# A nanobody interface with an archaeal AsnC/Lrp ligand-binding domain

## The starting design on the target's helix and strand

The starting design was a 125-residue nanobody directed at an archaeal protein containing the ligand-binding domain of the AsnC/Lrp transcription regulators.

Nanobody sequence: QVQLVESGGGSVQAGGSLRLSCVASGDVDSIGTVGWFRQAPGKEREGVAALFLYSGSTYYADSVKGRFTVSLDNAKNTVYLQMNSLKPEDTALYYCAAEDKYYYSSRGGKGYEYWGQGTQVTVSA

Target sequence: MPTAYFLLNVAINHEVEVIDKVKQILTQQQSIDFEIQGVYGVYDIIIKITADSDDNIRHLALDKIKSIINIQSAITMMVNDN

Residues are numbered sequentially along each chain, without an antibody numbering scheme. All structures and binding effects were computed and would need experiments to confirm them.

The nanobody lay across a target helix and a neighbouring strand. Its CDR2 residues F52, Y54, S55, S57 and Y59 covered the helix from V16 to T27, while T33 of CDR1 hydrogen-bonded to target K23. CDR3 ran along the strand, where binder Y102, Y104 and S106 paired their backbones with target G38, I36 and F34, respectively. Each variant was made from the best design so far, called the parent, and compared with it.

## The CDR2 aromatics and the CDR3 strand

The first variant combined Y54H and S106K. Binder Y54 had rested on target V16, E17 and D20, and S106 had bonded to the backbone of target F34 through both its main chain and its hydroxyl. The calculation strongly disfavored the pair and yielded no reliable pose. Lysine lacks serine's short hydroxyl and histidine offers a smaller ring, so either change could have been responsible.

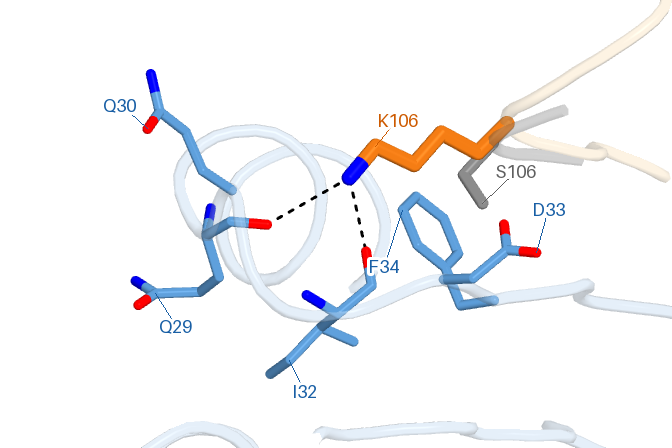
S106K near target I32, D33 and F34, with the old side chain in gray, the new one in orange and target residues in blue. Each close-up shows one of several predicted models, with close polar atoms joined by dashes; the discussion ignores those that don't recur across predictions.

F52Y and Y54K altered two rings on the helix, the first lying against target K23, Q24 and T27 and the second against V16, E17 and D20. The predicted effect was strongly negative, and the nanobody could not be placed with confidence. Any attraction between lysine and the acidic patch may have been outweighed by lost ring packing, or by crowding from the added hydroxyl at 52.

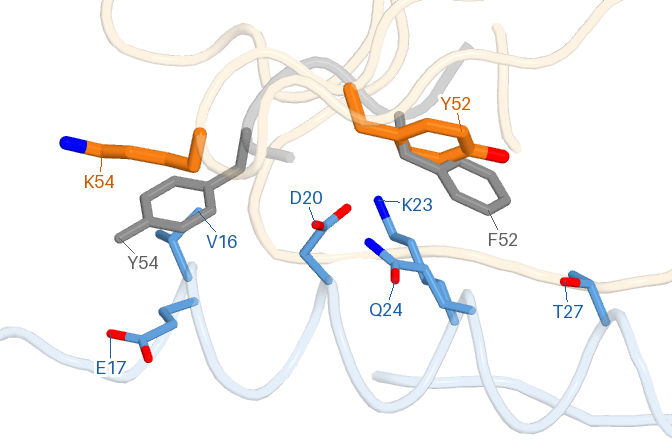
F52Y and Y54K beside target V16, E17, D20, K23, Q24 and T27.

F52N removed the ring from target K23, Q24 and T27, while Y103R replaced a tyrosine that hydrogen-bonded to target E35 and lay against E35 and Q37. This variant was disfavored by the calculation. No dependable pose emerged, although a small polar asparagine would plausibly cover the helix less well than phenylalanine.

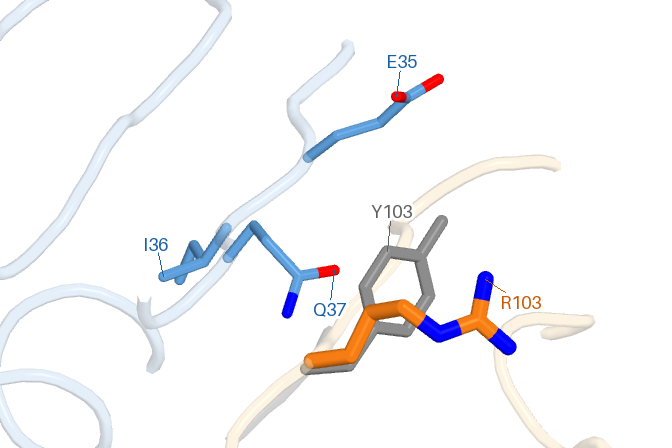
Y103R beside target E35, I36 and Q37.

The same helix and strand contacts were altered by F52L with Y103S. The predicted effect was negative. L52 met target D20, K23 and Q24 but not T27, and S103 only grazed K23, I36 and Q37. Binder Y102 also lost its backbone bond to target Q37 and its packing on G38, and Y104 left T27, suggesting that the smaller side chains loosened the surrounding interface.

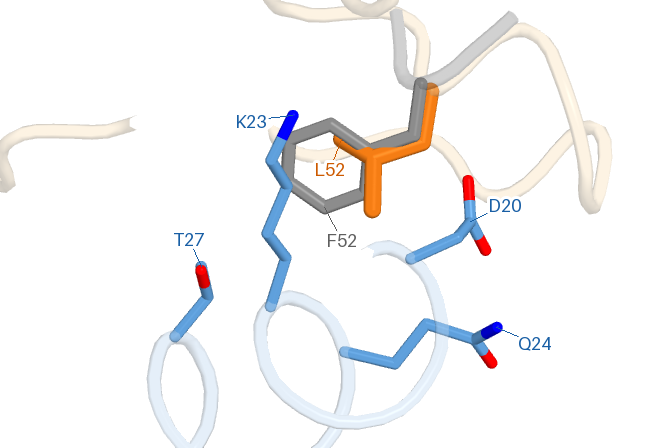
F52L with target D20, K23, Q24 and T27.

## The helix at T27 and V16

Y59F removed the hydroxyl from a ring resting on target T27, and R107K replaced an arginine with no stable target contact. The calculation favored this variant, which became the parent. F59 made only glancing contact with target T27, as did K107 with D33. These faint contacts did not explain the gain, and neither change was tested alone.

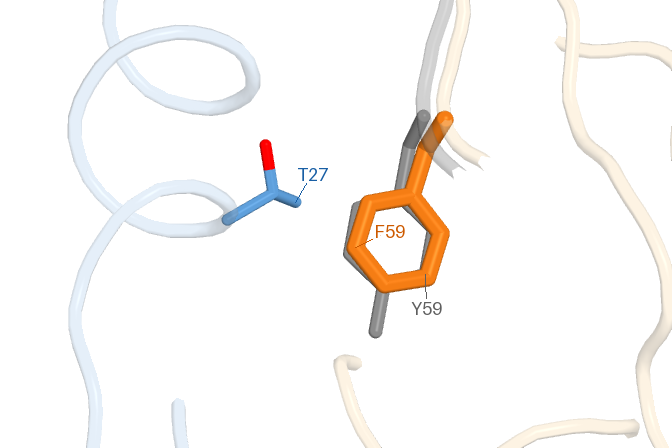
Y59F next to target T27.

Y54F was then paired with K101P. In the parent, Y54 packed against target E17 and D20 and bonded to D20 through its backbone, while K101 leaned on target V16. The predicted effect was negative. F54 touched V16, E17 and D20 without the backbone bond, P101 stayed on V16, and binder K107 gained a salt bridge to target D33. Proline restricts the backbone and may have strained the approach to the CDR3 strand.

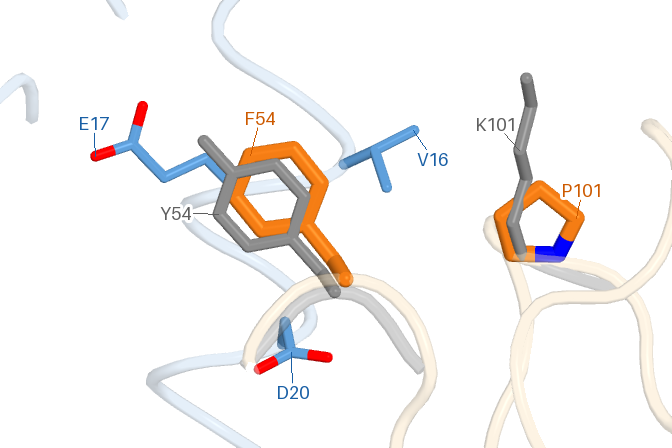
Y54F and K101P with target V16, E17 and D20.

Another variant joined Y54F, at the same E17 and D20 contact, to F59I, which replaced the ring skimming target T27. Its predicted effect was positive, and both changes were carried forward. F54 kept the tyrosine's packing and backbone bond, and I59 settled against T27. The hydroxyl at 54 thus appeared dispensable, and branched isoleucine may have fitted the threonine more closely, though its contribution was not isolated.

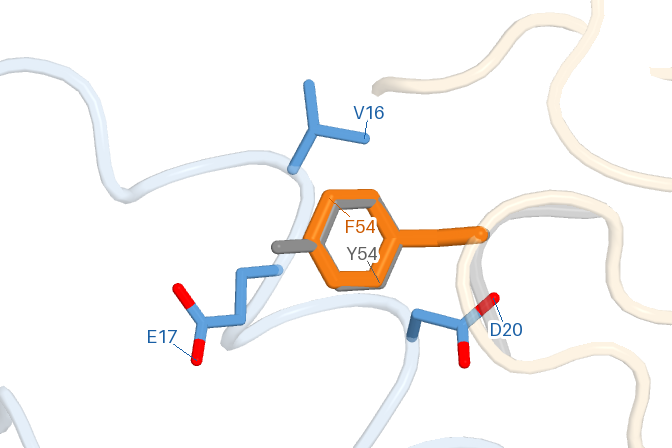
Y54F beside target V16, E17 and D20.

## The entry to the CDR3 strand

K101P and Y103R together changed the lysine on target V16 and the tyrosine on target E35 and Q37. The combination was strongly disfavored by the calculation. P101 still reached V16, but R103 merely brushed target K23, I36 and Q37, and binder Y102 lost its backbone bond to Q37. A stiffer loop may have kept the arginine from settling on the strand.

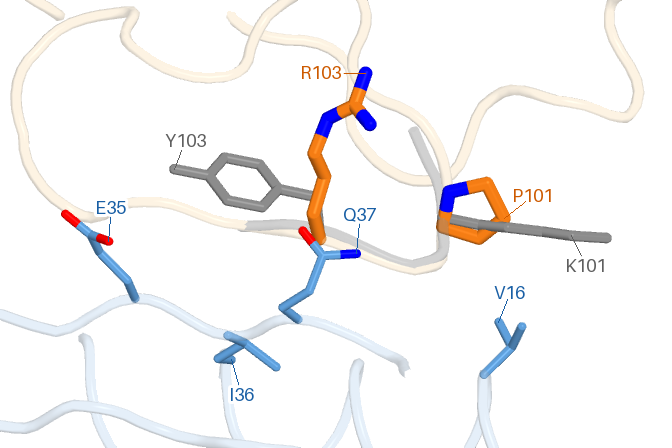
K101P and Y103R with target V16, E35, I36 and Q37.

K101R with Y103R placed arginines at those same contacts. The predicted effect was negative. R101 lay on target V16 and R103 on Q37, with no bond to E35, while binder Y102 lost its bond to Q37 and S106 its packing on target D33. Because this variant differed from the preceding one only at 101, its smaller penalty suggested that proline suited that position less than a flexible basic residue did.

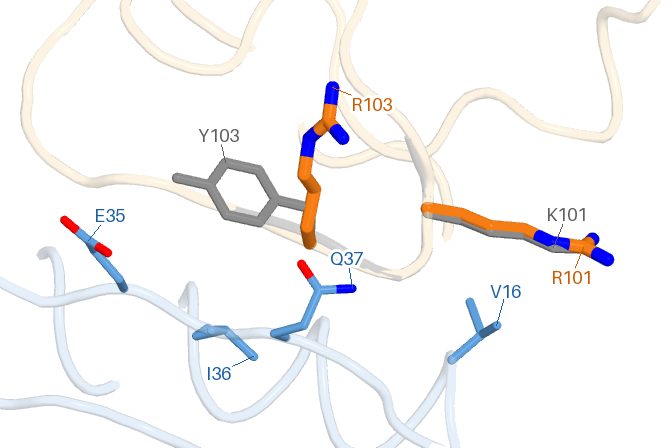
K101R and Y103R with target V16, E35, I36 and Q37.

## Polar contacts at D20, Q24 and E35

S55Q and S57Q lengthened two CDR2 serines. S55 had hydrogen-bonded to target D20 and Q24, and S57 had both bonded to and rested on Q24. The calculation strongly disfavored the variant. Q57 retained its contacts, but Q55 kept only its backbone bond to D20 and now touched target K21. Binder F54 lost its bond to D20, and S106 its packing on target D33. Glutamine was probably too long to reproduce the close polar network around S55.

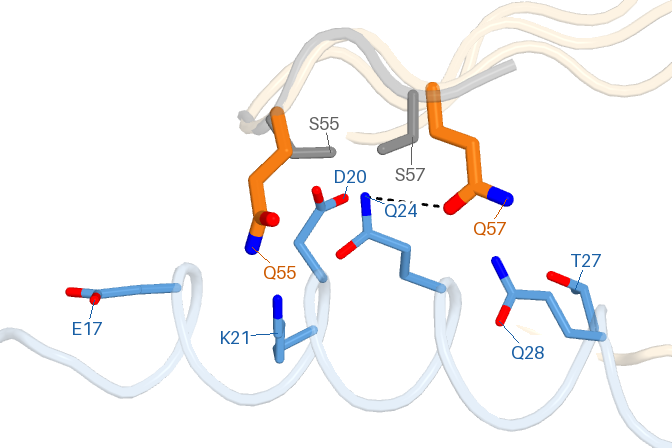
S55Q and S57Q among target residues including D20, K21 and Q24.

F54N exchanged the ring on target E17 and D20 for an amide, and Y103F removed the hydroxyl that bonded to target E35. The predicted effect was strongly negative, with no trustworthy pose to inspect. As with histidine and lysine, the loss of a six-membered ring at 54 was a plausible cause, but the accompanying change may also have contributed.

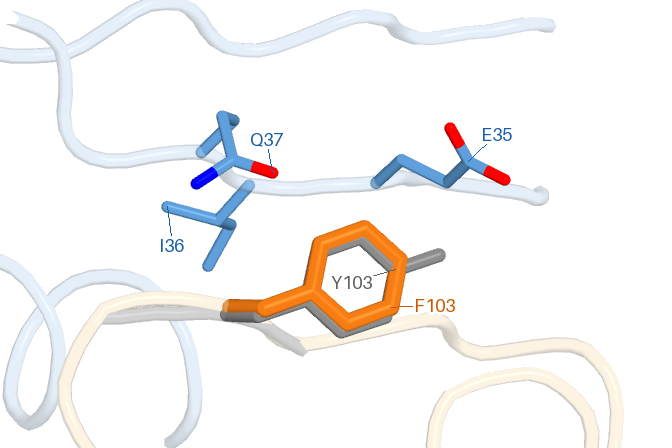
Y103F beside target E35, I36 and Q37.

## CDR3 side chains between helix and strand

K101P, at the contact with target V16, was next combined with Y104T. Binder Y104 had spanned target K23 and T27 on the helix and F34 and I36 on the strand. This pair was strongly disfavored by the calculation. T104 kept K23, I36 and the backbone pairing but no longer reached T27 or F34. P101 remained on V16, which binder F54 now also touched while losing its bond to target D20. Threonine seemed too short to fill the site, although proline may have shared the cost.

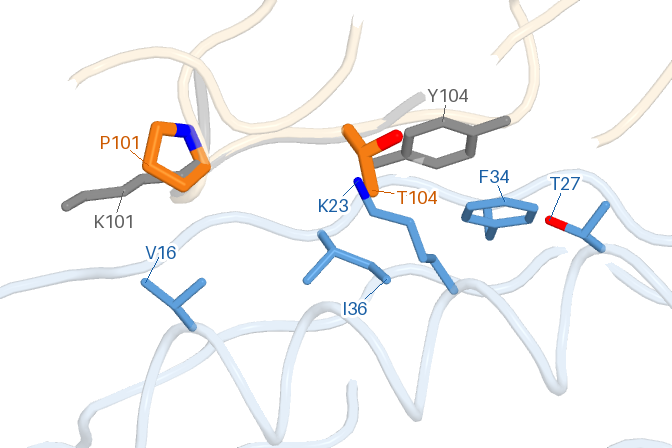
Y104T and K101P with target V16, K23, T27, F34 and I36.

G32T added a side chain where CDR1 lightly touched target D20 and K23. Its partner, Y102E, replaced a tyrosine that packed against target V16 and G38 and made backbone bonds to Q37 and G38. The predicted effect was strongly negative, and the binding geometry was unresolved. Glutamate would put charge against a largely nonpolar patch, and threonine might crowd the helix.

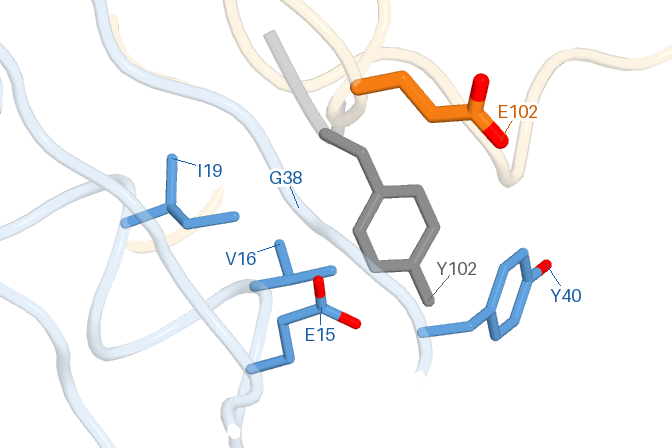
Y102E near target E15, V16, I19, G38 and Y40.

Y104I and S106H changed the tyrosine spanning helix and strand and the serine lying on target D33 and F34. The calculation disfavored them. Both backbone pairings survived, but I104 missed target T27 and H106 lacked the side-chain bond to F34 and the packing on D33. The salt bridge from binder K110 to target E35 was among other losses. New contacts, including a backbone bond from binder G108 to D33, apparently did not compensate, suggesting that side-chain fit mattered even with the strands paired.

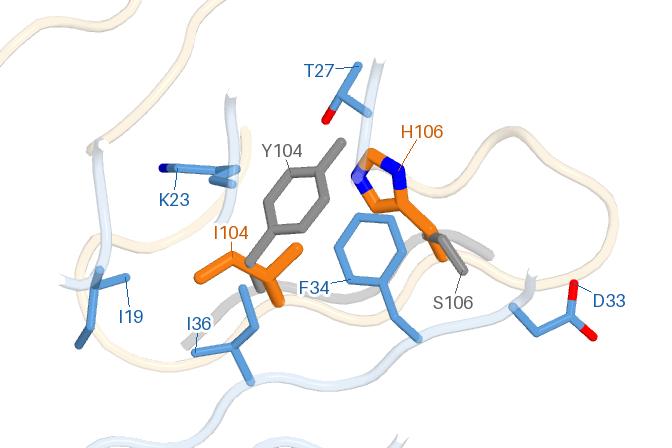
Y104I and S106H with target I19, K23, T27, D33, F34 and I36.

Y102D and Y104M replaced both bridging tyrosines, one on target V16 and G38 and the other on K23, T27, F34 and I36. The predicted effect was strongly negative, and no convincing complex was obtained. This was consistent with an acid being unsuitable at 102, or with flexible methionine substituting poorly for a broad ring at 104.

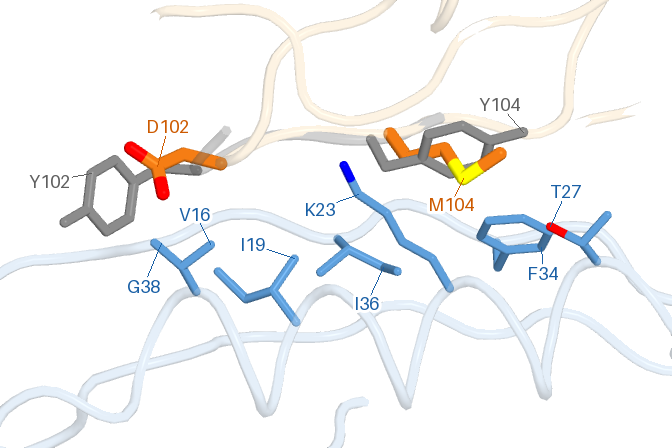
Y102D and Y104M with target V16, I19, K23, T27, F34, I36 and G38.

## The middle of the helix and the strand at Q37

F52I replaced the ring on target K23, Q24 and T27, and Y103D the tyrosine on target E35 and Q37. The calculation strongly disfavored this variant and left its pose uncertain. Aspartate may have been repelled by E35, while isoleucine may have covered too little of the helix.

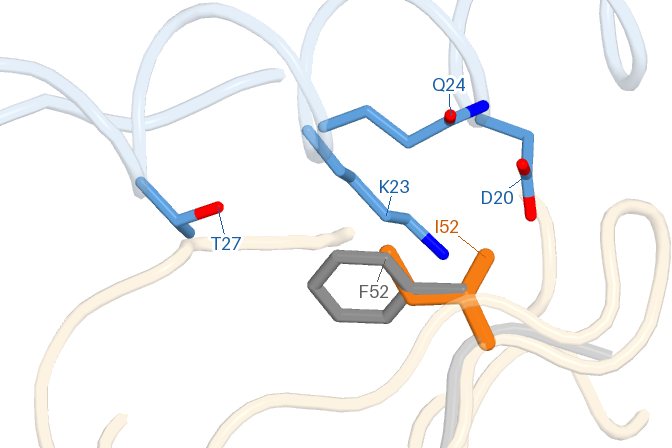
F52I, with the variant laid onto the parent's pose, beside target D20, K23, Q24 and T27.

Y103R, again at the contact with target E35 and Q37, was combined with G109S, at a glycine with no persistent target contact. The predicted effect was positive, and both changes were kept. R103 rested on Q37, while S109 formed no lasting contact. Binder G32 gained a backbone bond to target K23 and Y102 reached target I19, although the bond from Y102 to Q37 and the salt bridge from binder K110 to E35 were lost. Arginine made no salt bridge to E35, so a subtle reseating of the loops seemed likelier than direct charge pairing. Since Y103R had also appeared in disfavored variants, its effect could not be separated from that of its partners.

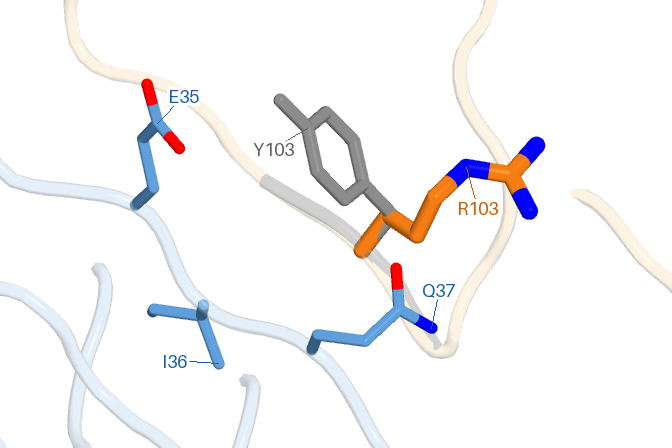
Y103R with target E35, I36 and Q37.

## The complete interface

That last variant was the best design overall. It carried Y54F, Y59I, Y103R, R107K and G109S, had a confidently predicted interface, and was strongly favored over the starting design by the calculation.

Final sequence: QVQLVESGGGSVQAGGSLRLSCVASGDVDSIGTVGWFRQAPGKEREGVAALFLFSGSTIYADSVKGRFTVSLDNAKNTVYLQMNSLKPEDTALYYCAAEDKYRYSSKGSKGYEYWGQGTQVTVSA

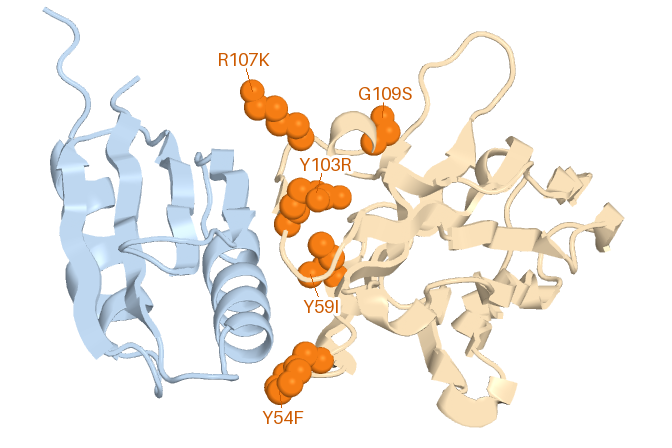
The final complex, with the target in pale blue, the binder in pale orange and side chains that differ from the start as orange spheres.

Along the target strand, the predictions favored a CDR3 paired backbone to backbone with F34, I36 and G38, with tyrosines at binder positions 102 and 104 reaching across to the helix and a small hydroxyl side chain at 106. Position 103 accommodated tyrosine or, in a suitable context, arginine, and lysine remained at 101.

On the helix, they favored phenylalanine at binder position 52, phenylalanine or tyrosine at 54, short serines at 55 and 57 for the bonds to target D20 and Q24, and isoleucine at 59 against target T27.

Because changes came in pairs, the features to avoid remained inferences: acids at binder 102 or 103, proline at 101, longer side chains at 55, 57 or 106, and loss of the rings at 52, 54, 102 or 104. The variants favored by the calculation all preserved those rings and serines and adjusted the residues around them.